The target was ribonuclease P protein component 2 from the DPANN group.

Target sequence: MLSSSLREKRHYLALELLSEASLSQDQARNALQSAVKDFLGSAEAGTAGMQIIELKPLKEKGGKKYGLFVMRGILSINRKKVLKTRAALSLISEIGGKKASCTVLGVSGTLRALREKFLK

Starting nanobody (both chains numbered sequentially, with no antibody scheme): QVQLQESGGGLVQPGGSLRLSCAASGSIFIIRFQGWYRQPPGKQREWVATIPVKPRPFYADSVKGRFAISRDNAKNTVYLQMNDLKPEDTAVYYCNADTWSGDSWGQGTQVTVSS

Predicted starting complex, target first:
Amino acid sequence: MLSSSLREKRHYLALELLSEASLSQDQARNALQSAVKDFLGSAEAGTAGMQIIELKPLKEKGGKKYGLFVMRGILSINRKKVLKTRAALSLISEIGGKKASCTVLGVSGTLRALREKFLK
Amino acid sequence: QVQLQESGGGLVQPGGSLRLSCAASGSIFIIRFQGWYRQPPGKQREWVATIPVKPRPFYADSVKGRFAISRDNAKNTVYLQMNDLKPEDTAVYYCNADTWSGDSWGQGTQVTVSS
């Protein structure tokens, strides 16, 4: 972890997970964390400082849109790692043995701007 | 606002094929992903197939291997190719666009699979 006086500025990524099956919070968190760690490697992933700010299933029945599972969320990350993080997330093709995908809806330097532009 | 118009439904024999089309118009830049849903007689609407912005299609188990979803970005049209149709595929088929301002639905097109 960089010292607080030298810590890199954070950027926030709005994301959307689609899946053929329901995902638990733990499954979604683990998939996101593993994708970033696998792509960057353990050392670089540590300095990227990824934090999951929120993951919310769609308002409908348990996140399902007539059977399609949809979840939206926000990641916080070191601004220098945004491009690599987008690449890592784009490689997600399965979660829990079921077809899934992650789309980054947008990136912003503040949570307020991110929510207004990409999650409202 | 996004407007959707389906076409291509009809009557077909078991084992036959149909291709549904869904033309999108209006504020199409607000679309997050598009798909097809169906409502069989006397049943609830159910998901059939989805095509996200990155075109990695998703399918309900009941249609995998028989149905294919695709998109022509120049025409803002999503297609559903339905092969090896079965009587249980009989339904009103709706195209859908999941957008920043909520769902947009077409009016539906009837598909009937009958001898």

All structures and binding outcomes here are computer predictions, not measurements.

## Step 1: CDR2 and CDR3

The edits p.Pro52Thr and p.Asp103Glu were predicted to be strongly deleterious. In the starting binder, Pro52 had rested against target Leu18, and Asp103 had formed a salt bridge with target Lys65. The variant could not be placed reliably, so either the more polar threonine or the longer acid may have been responsible. The starting design remained the current lead.

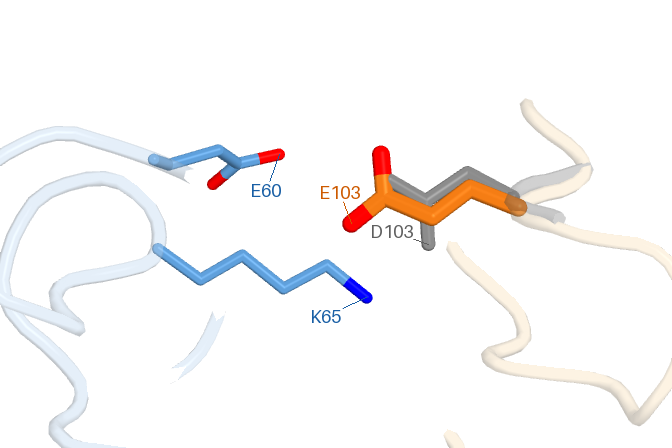
The p.Asp103Glu edit overlaid on the earlier pose near target Glu60 and Lys65, with the old side chain gray, the new one orange and target residues blue. Each close-up shows one of several predicted models, with close polar atoms joined by dashes; some don't hold up in repeat predictions, and the text doesn't count them.

## Step 2: CDR2

With p.Lys54Arg, p.Arg56Leu and p.Phe58Trp, the binder ranked far worse, and its position became uncertain. Binder Lys54 and Arg56 had only grazed the target, whereas Phe58 had lain against target Leu18 to Glu20 and Lys99 to Ser101. Tryptophan may have been too bulky there, though it was not tested alone.

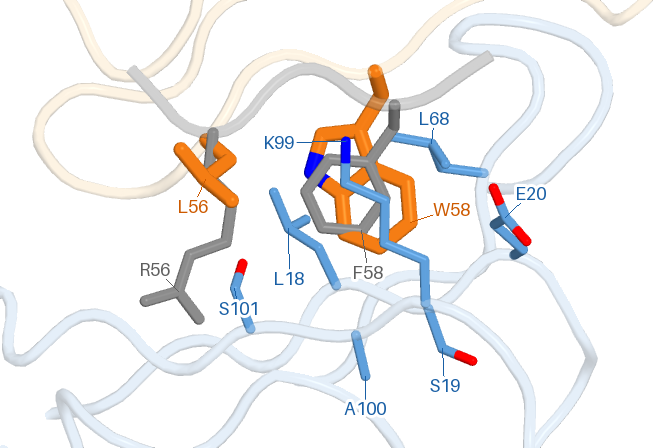
The p.Phe58Trp and p.Arg56Leu edits with target Leu18 to Glu20, Leu68 and Lys99 to Ser101.

## Step 3: CDR1 and CDR3

Combining p.Phe33Gln, p.Asp98Gln and p.Trp100Gly was predicted to impair binding severely. Binder Phe33 had covered target Glu16, Leu18 and Leu68, Asp98 had paired with target Lys65 and Arg72, and Trp100 had met target Leu105 and Phe118. No dependable complex emerged, plausibly because aromatic surface and a useful charge disappeared together.

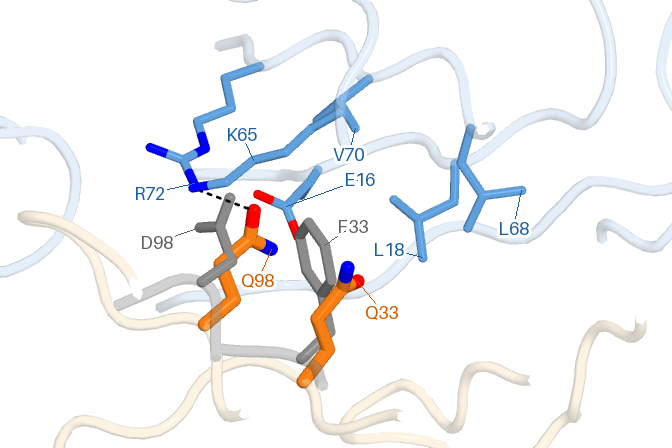
The p.Phe33Gln and p.Asp98Gln edits with target Glu16, Leu18, Lys65, Leu68 and Arg72.

## Step 4: CDR2

The pair p.Thr50Asp and p.Pro52Trp was predicted to be very harmful. Binder Thr50 had touched target Leu68, and Pro52 target Leu18. A charge and a large ring may both have fitted poorly against these leucines, but the variant's placement was too uncertain to tell.

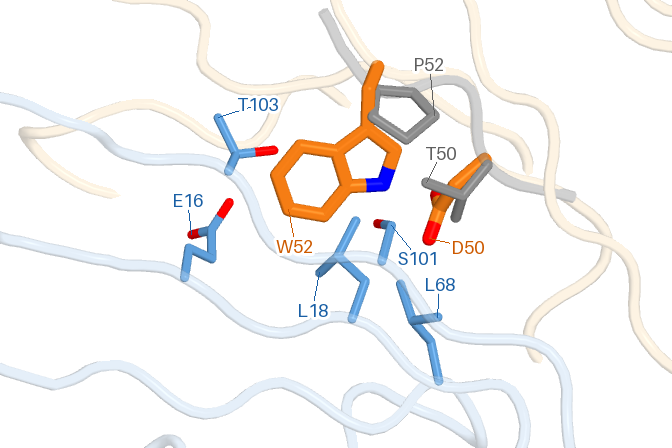
The p.Thr50Asp and p.Pro52Trp edits overlaid on the earlier pose near target Glu16, Leu18 and Leu68.

## Step 5: all CDRs

A variant carrying p.Phe33Leu, p.Tyr59His and p.Trp100Phe ranked worse. Binder Leu33 kept target Leu18 and reached Tyr66 but gave up Glu16 and Leu68. At binder position 59, histidine lost the backbone hydrogen bond to target Glu20, while Phe100 preserved the tryptophan's contacts. The framework's Tyr37 and Arg45 also let go of target Lys65 and Tyr66, so the cost could not be assigned to one edit.

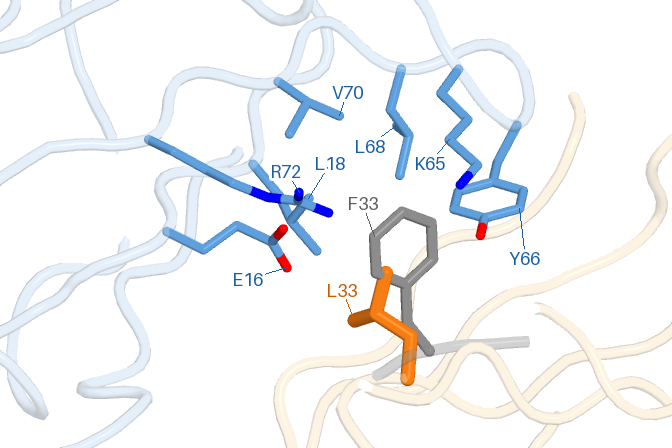
The p.Phe33Leu edit with target Glu16, Leu18, Tyr66 and Leu68.

## Step 6: CDR2

Together, p.Arg56Thr and p.Pro57Thr were predicted to be beneficial, and this variant became the current lead. Binder Arg56 had brushed several target residues, including Lys99, and Thr56 brushed only that lysine. Thr57 kept the proline's backbone hydrogen bond to target Lys99, while binder Trp100 lost target Leu105. These contacts did not explain the gain, although removing a positive charge near a lysine may have helped.

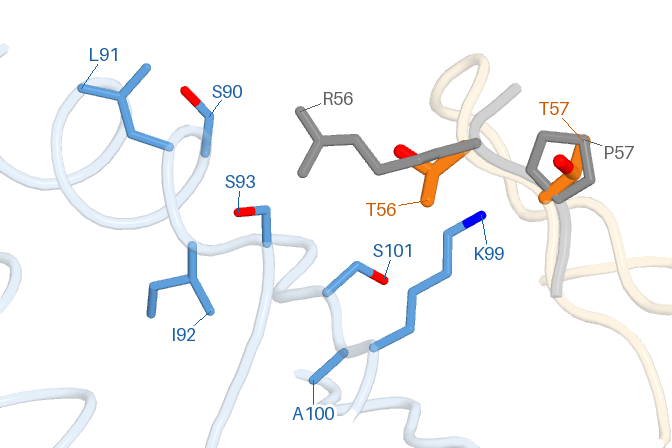
The p.Arg56Thr and p.Pro57Thr edits with target Ser90 to Ser93 and Lys99 to Ser101.

## Step 7: CDR2 and CDR3

Adding p.Tyr59Arg and p.Asn96Thr left the binder ranking far worse than the current lead. Binder Arg59 lost the backbone hydrogen bond to target Glu20, and Thr96 traded the asparagine's hydrogen bond to target Lys65 for contact with Tyr66. Binder Trp47 and Thr50 formed new hydrogen bonds to that tyrosine's backbone, apparently without making up for the losses.

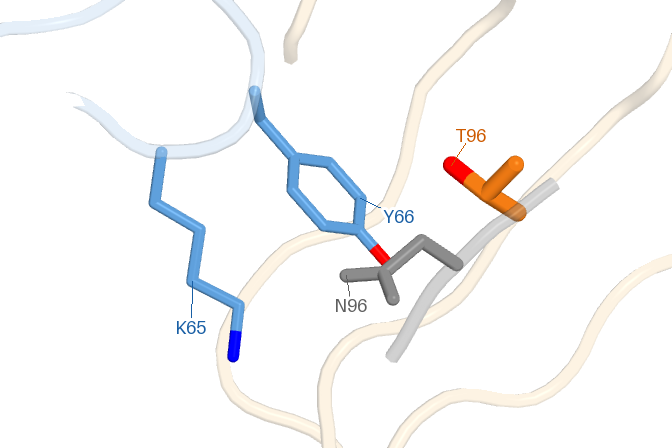
The p.Asn96Thr edit with target Lys65 and Tyr66.

## Step 8: CDR2 and CDR3

The edits p.Phe58Ala and p.Asn96Leu were predicted to be highly deleterious. Alanine removed the binder ring that had spanned target Leu18, Glu20 and Lys99 to Ser101, and leucine could not supply Asn96's hydrogen bond to target Lys65. Either loss might explain why the model found no convincing arrangement.

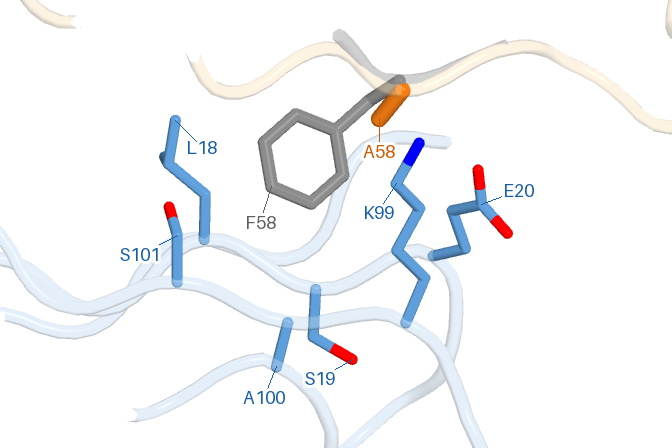
The p.Phe58Ala edit overlaid on the earlier pose near target Leu18 to Glu20 and Lys99 to Ser101.

## Step 9: CDR2 and CDR3

Binding was predicted to be impaired by p.Tyr59Phe with p.Asn96Ile. Binder Ile96 leaned on target Tyr66 instead of bonding to Lys65, and Arg32 lost its salt bridge to target Glu16. Even the conservative Phe59 lost the hydrogen bond to target Glu20. Since that bond came from the binder's backbone, a shift of the chain seemed likelier than a direct role for the missing hydroxyl.

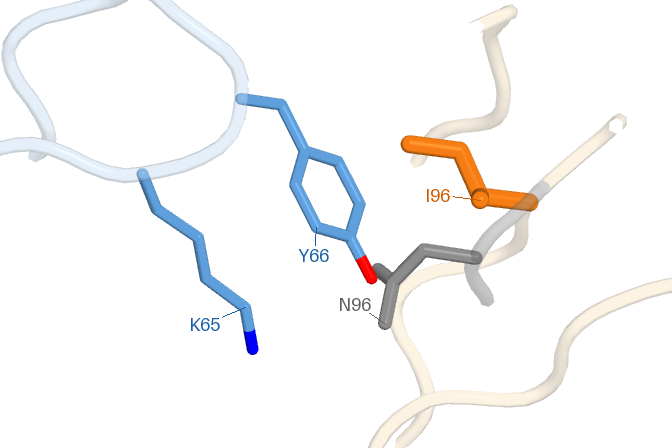
The p.Asn96Ile edit with target Lys65 and Tyr66.

## Step 10: CDR1 and CDR3

The set p.Phe33Leu, p.Asp98Val and p.Ser101Thr was predicted to be harmful. Binder Leu33 and Val98 both settled against target Tyr66, and the whole binder shifted. Valine gave up the salt bridges to target Lys65 and Arg72, which probably outweighed relief from repulsion by target Glu16. Binder position 101 made no lasting contact as either residue.

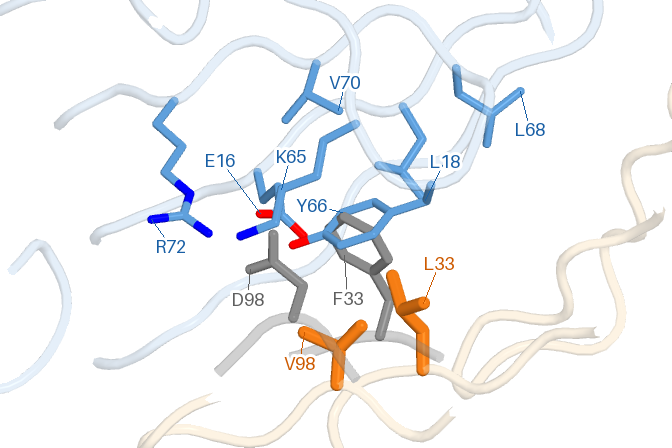
The p.Phe33Leu and p.Asp98Val edits with target Glu16, Leu18, Lys65, Tyr66 and Arg72.

## Step 11: CDR1 and CDR3

With p.Arg32Tyr, p.Asp98Glu and p.Trp100Pro, the design ranked much worse. Binder Tyr32 lost the salt bridge to target Glu16 but gained a hydrogen bond to the backbone of target Phe118, which Pro100 only skimmed. Binder Glu98 retained the salt bridges to target Lys65 and Arg72. New contacts from binder Phe29, Ile30 and Val53 came with losses at Phe33, Tyr37 and Arg45, leaving no single clear cause.

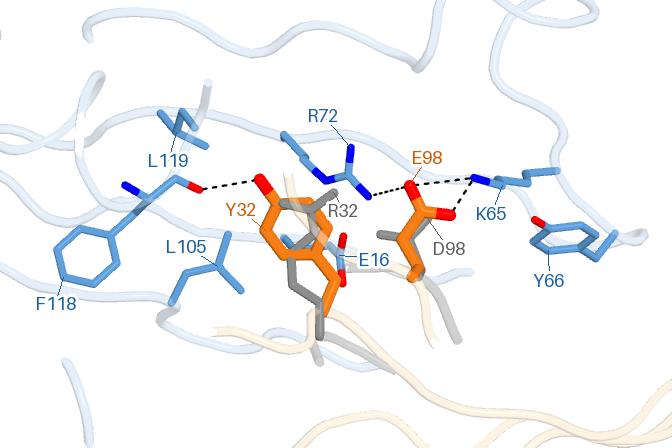
The p.Arg32Tyr and p.Asp98Glu edits with target Glu16, Lys65, Arg72, Leu105 and Phe118.

## Step 12: CDR2

The substitutions p.Thr57Ser and p.Phe58Tyr were predicted to impair binding sharply, and no trustworthy complex was obtained. Binder Thr57 had bonded to target Lys99 through its backbone, which serine could in principle also do. That cast suspicion on binder Tyr58, whose added hydroxyl may not have fitted the site by target Leu18 and Ala100.

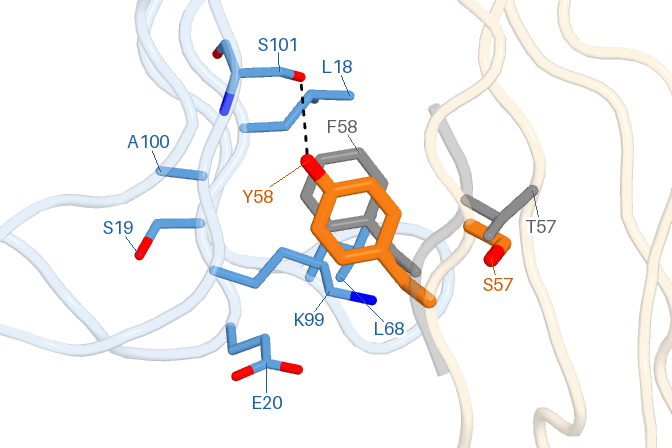
The p.Phe58Tyr and p.Thr57Ser edits with target Leu18 to Glu20, Leu68 and Lys99 to Ser101.

## Step 13: CDR1 and CDR2

The combination of p.Arg32His, p.Phe33Leu and p.Lys54Gln ranked better and was carried forward as the current lead. Binder His32 replaced the salt bridge to target Glu16 with a hydrogen bond and no longer held a positive charge beside target Arg72. Binder Gln54 exchanged hydrogen bonds to the backbone of target Ser90 and Cys102 for ones to Ser101 and Thr103. Binder Leu33 touched only target Tyr66, while Phe58 gained target Leu68.

Less positive charge may have suited this basic target, but no edit was isolated, and Leu33 had also appeared in variants that ranked worse. In this model, binder Asn96, Asp98 and Asp103 engaged target Lys64 rather than Lys65.

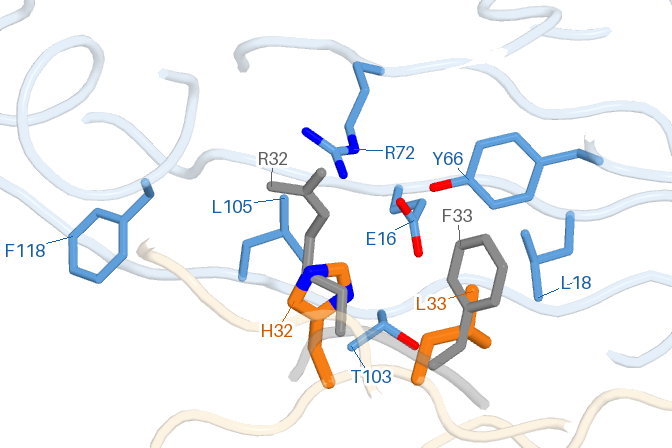
The p.Phe33Leu and p.Arg32His edits with target Glu16, Leu18, Tyr66, Arg72 and Leu105.

## Step 14: CDR3

Introducing p.Asp98Val, p.Thr99Arg and p.Trp100Gly was predicted to be deleterious. Binder Val98 still touched target Tyr66 but lost the hydrogen bond to it and the salt bridge to target Lys64. Binder Gly100 abandoned the tryptophan's hydrogen bond to the backbone of target Leu105 and its contacts with Lys117 and Phe118. Binder Arg99, like the threonine before it, found no stable partner to offset these losses.

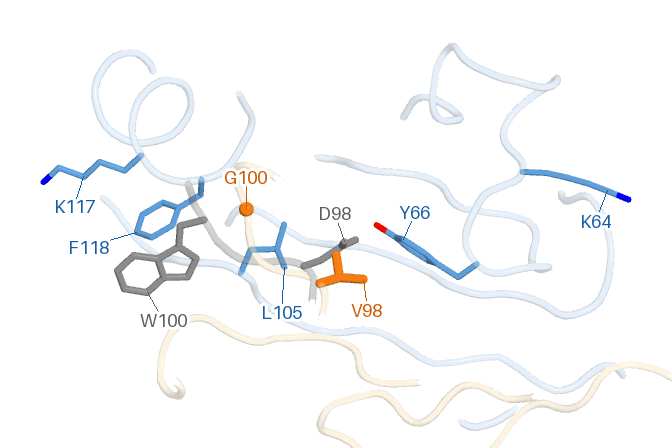
The p.Trp100Gly and p.Asp98Val edits with target Lys64, Tyr66, Leu105, Lys117 and Phe118.

## Step 15: all CDRs

The edits p.Leu33Tyr, p.Gln54Tyr and p.Trp100Gln were predicted to be roughly neutral and were not kept. Binder Tyr33 left target Tyr66, hydrogen-bonded to Glu16 and lay against Leu18 and Thr103. Binder Tyr54 kept target Ser90 but lost the glutamine's hydrogen bonds, and Gln100 retained only target Phe118. Gains and losses may have cancelled.

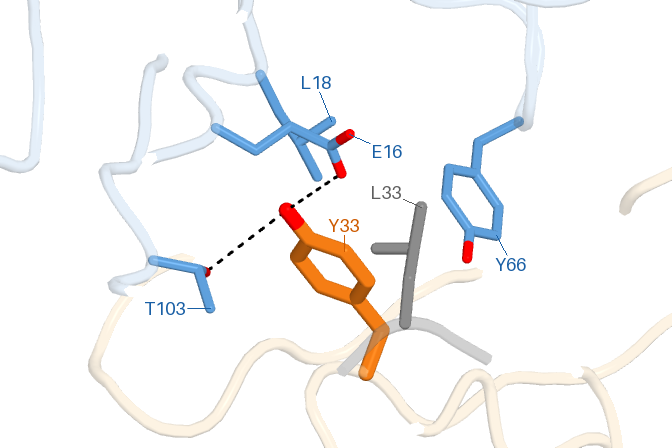
The p.Leu33Tyr edit with target Glu16, Leu18, Tyr66 and Thr103.

## Step 16: CDR1 and CDR2

A design with p.His32Arg, p.Pro52Ile and p.Phe58His ranked far worse and could not be positioned with any certainty. Arginine had been tolerated at binder position 32 earlier. The likelier culprits were therefore the other edits, which replaced Pro52 and Phe58, both of which had rested on target Leu18.

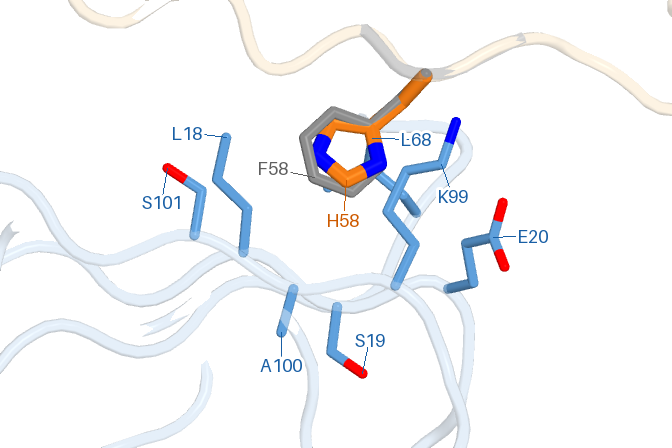
The p.Phe58His edit overlaid on the earlier pose near target Leu18 to Glu20, Leu68 and Lys99 to Ser101.

## Step 17: CDR2 and CDR3

Jointly, p.Thr57Ile, p.Asp98Glu and p.Asp103Glu were predicted to be very harmful. Binder Ile57 kept the backbone hydrogen bond to target Lys99, but both lengthened acids lost their salt bridges to target Lys64. Binder Glu98 paired with target Arg72 instead, still near the like-charged Glu16, and Glu103 only grazed target Tyr66. Side-chain reach appeared to matter as well as charge.

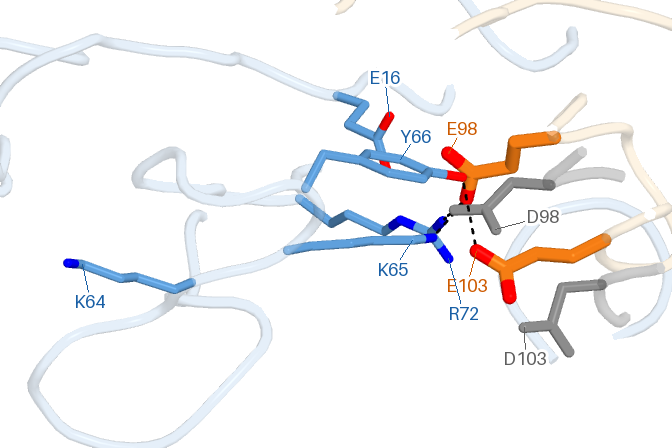
The p.Asp98Glu and p.Asp103Glu edits with target Glu16, Lys64, Tyr66 and Arg72.

## Step 18: CDR1 and CDR3

The edits p.Leu33Ser, p.Asp98Phe and p.Asp103Glu were predicted to impair binding greatly. Binder Ser33 hydrogen-bonded to target Tyr66, and Phe98 lay against target Lys65 and Tyr66. Neither Phe98 nor Glu103 kept a salt bridge to target Lys64, a loss that the new contacts apparently could not repay.

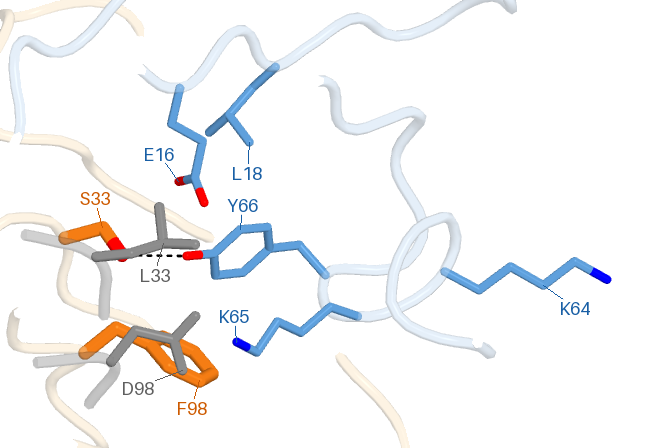
The p.Asp98Phe and p.Leu33Ser edits with target Lys64, Lys65 and Tyr66.

## The final design

The best design came from step 13 and ranked far better than the start, with a confidently predicted interface. It carried p.Arg32His, p.Phe33Leu, p.Lys54Gln, p.Arg56Thr and p.Pro57Thr.

Final sequence: QVQLQESGGGLVQPGGSLRLSCAASGSIFIIHLQGWYRQPPGKQREWVATIPVQPTTFYADSVKGRFAISRDNAKNTVYLQMNDLKPEDTAVYYCNADTWSGDSWGQGTQVTVSS

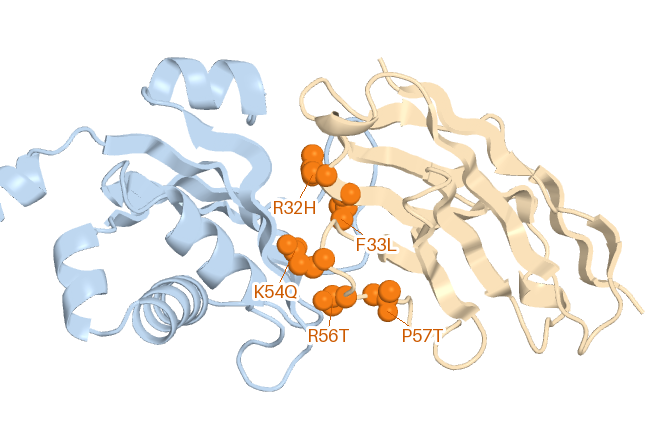
The final complex, with the target pale blue, the binder pale orange and side chains that differ from the start as orange spheres.

## What the predictions favored

Edits always came in groups, so these preferences are inferences. The predictions favored keeping binder Phe58 and Pro52 against the patch around target Leu18. Every variant that replaced either lost a reliable placement.

Near target Lys64 and Lys65, they favored short polar side chains, namely binder Asn96, Asp98 and Asp103. Every variant that changed one of these ranked worse, as did those changing binder Tyr59. Binder Trp100 suited target Lys117 and Phe118, though glutamine was tolerated in one combination.

The predicted gains came with neutral polar residues in place of basic ones: binder His32 by target Glu16, Gln54 by target Ser101 and Thr103, and Thr56 by target Lys99. Binder position 57 bonded through its backbone, and position 33 accepted phenylalanine, leucine or tyrosine, depending on the accompanying edits. The changes to avoid were reshaping binder position 52 or 58, lengthening the CDR3 aspartates, and trading the polar contacts with the target's lysines for hydrophobic contact with its Tyr66.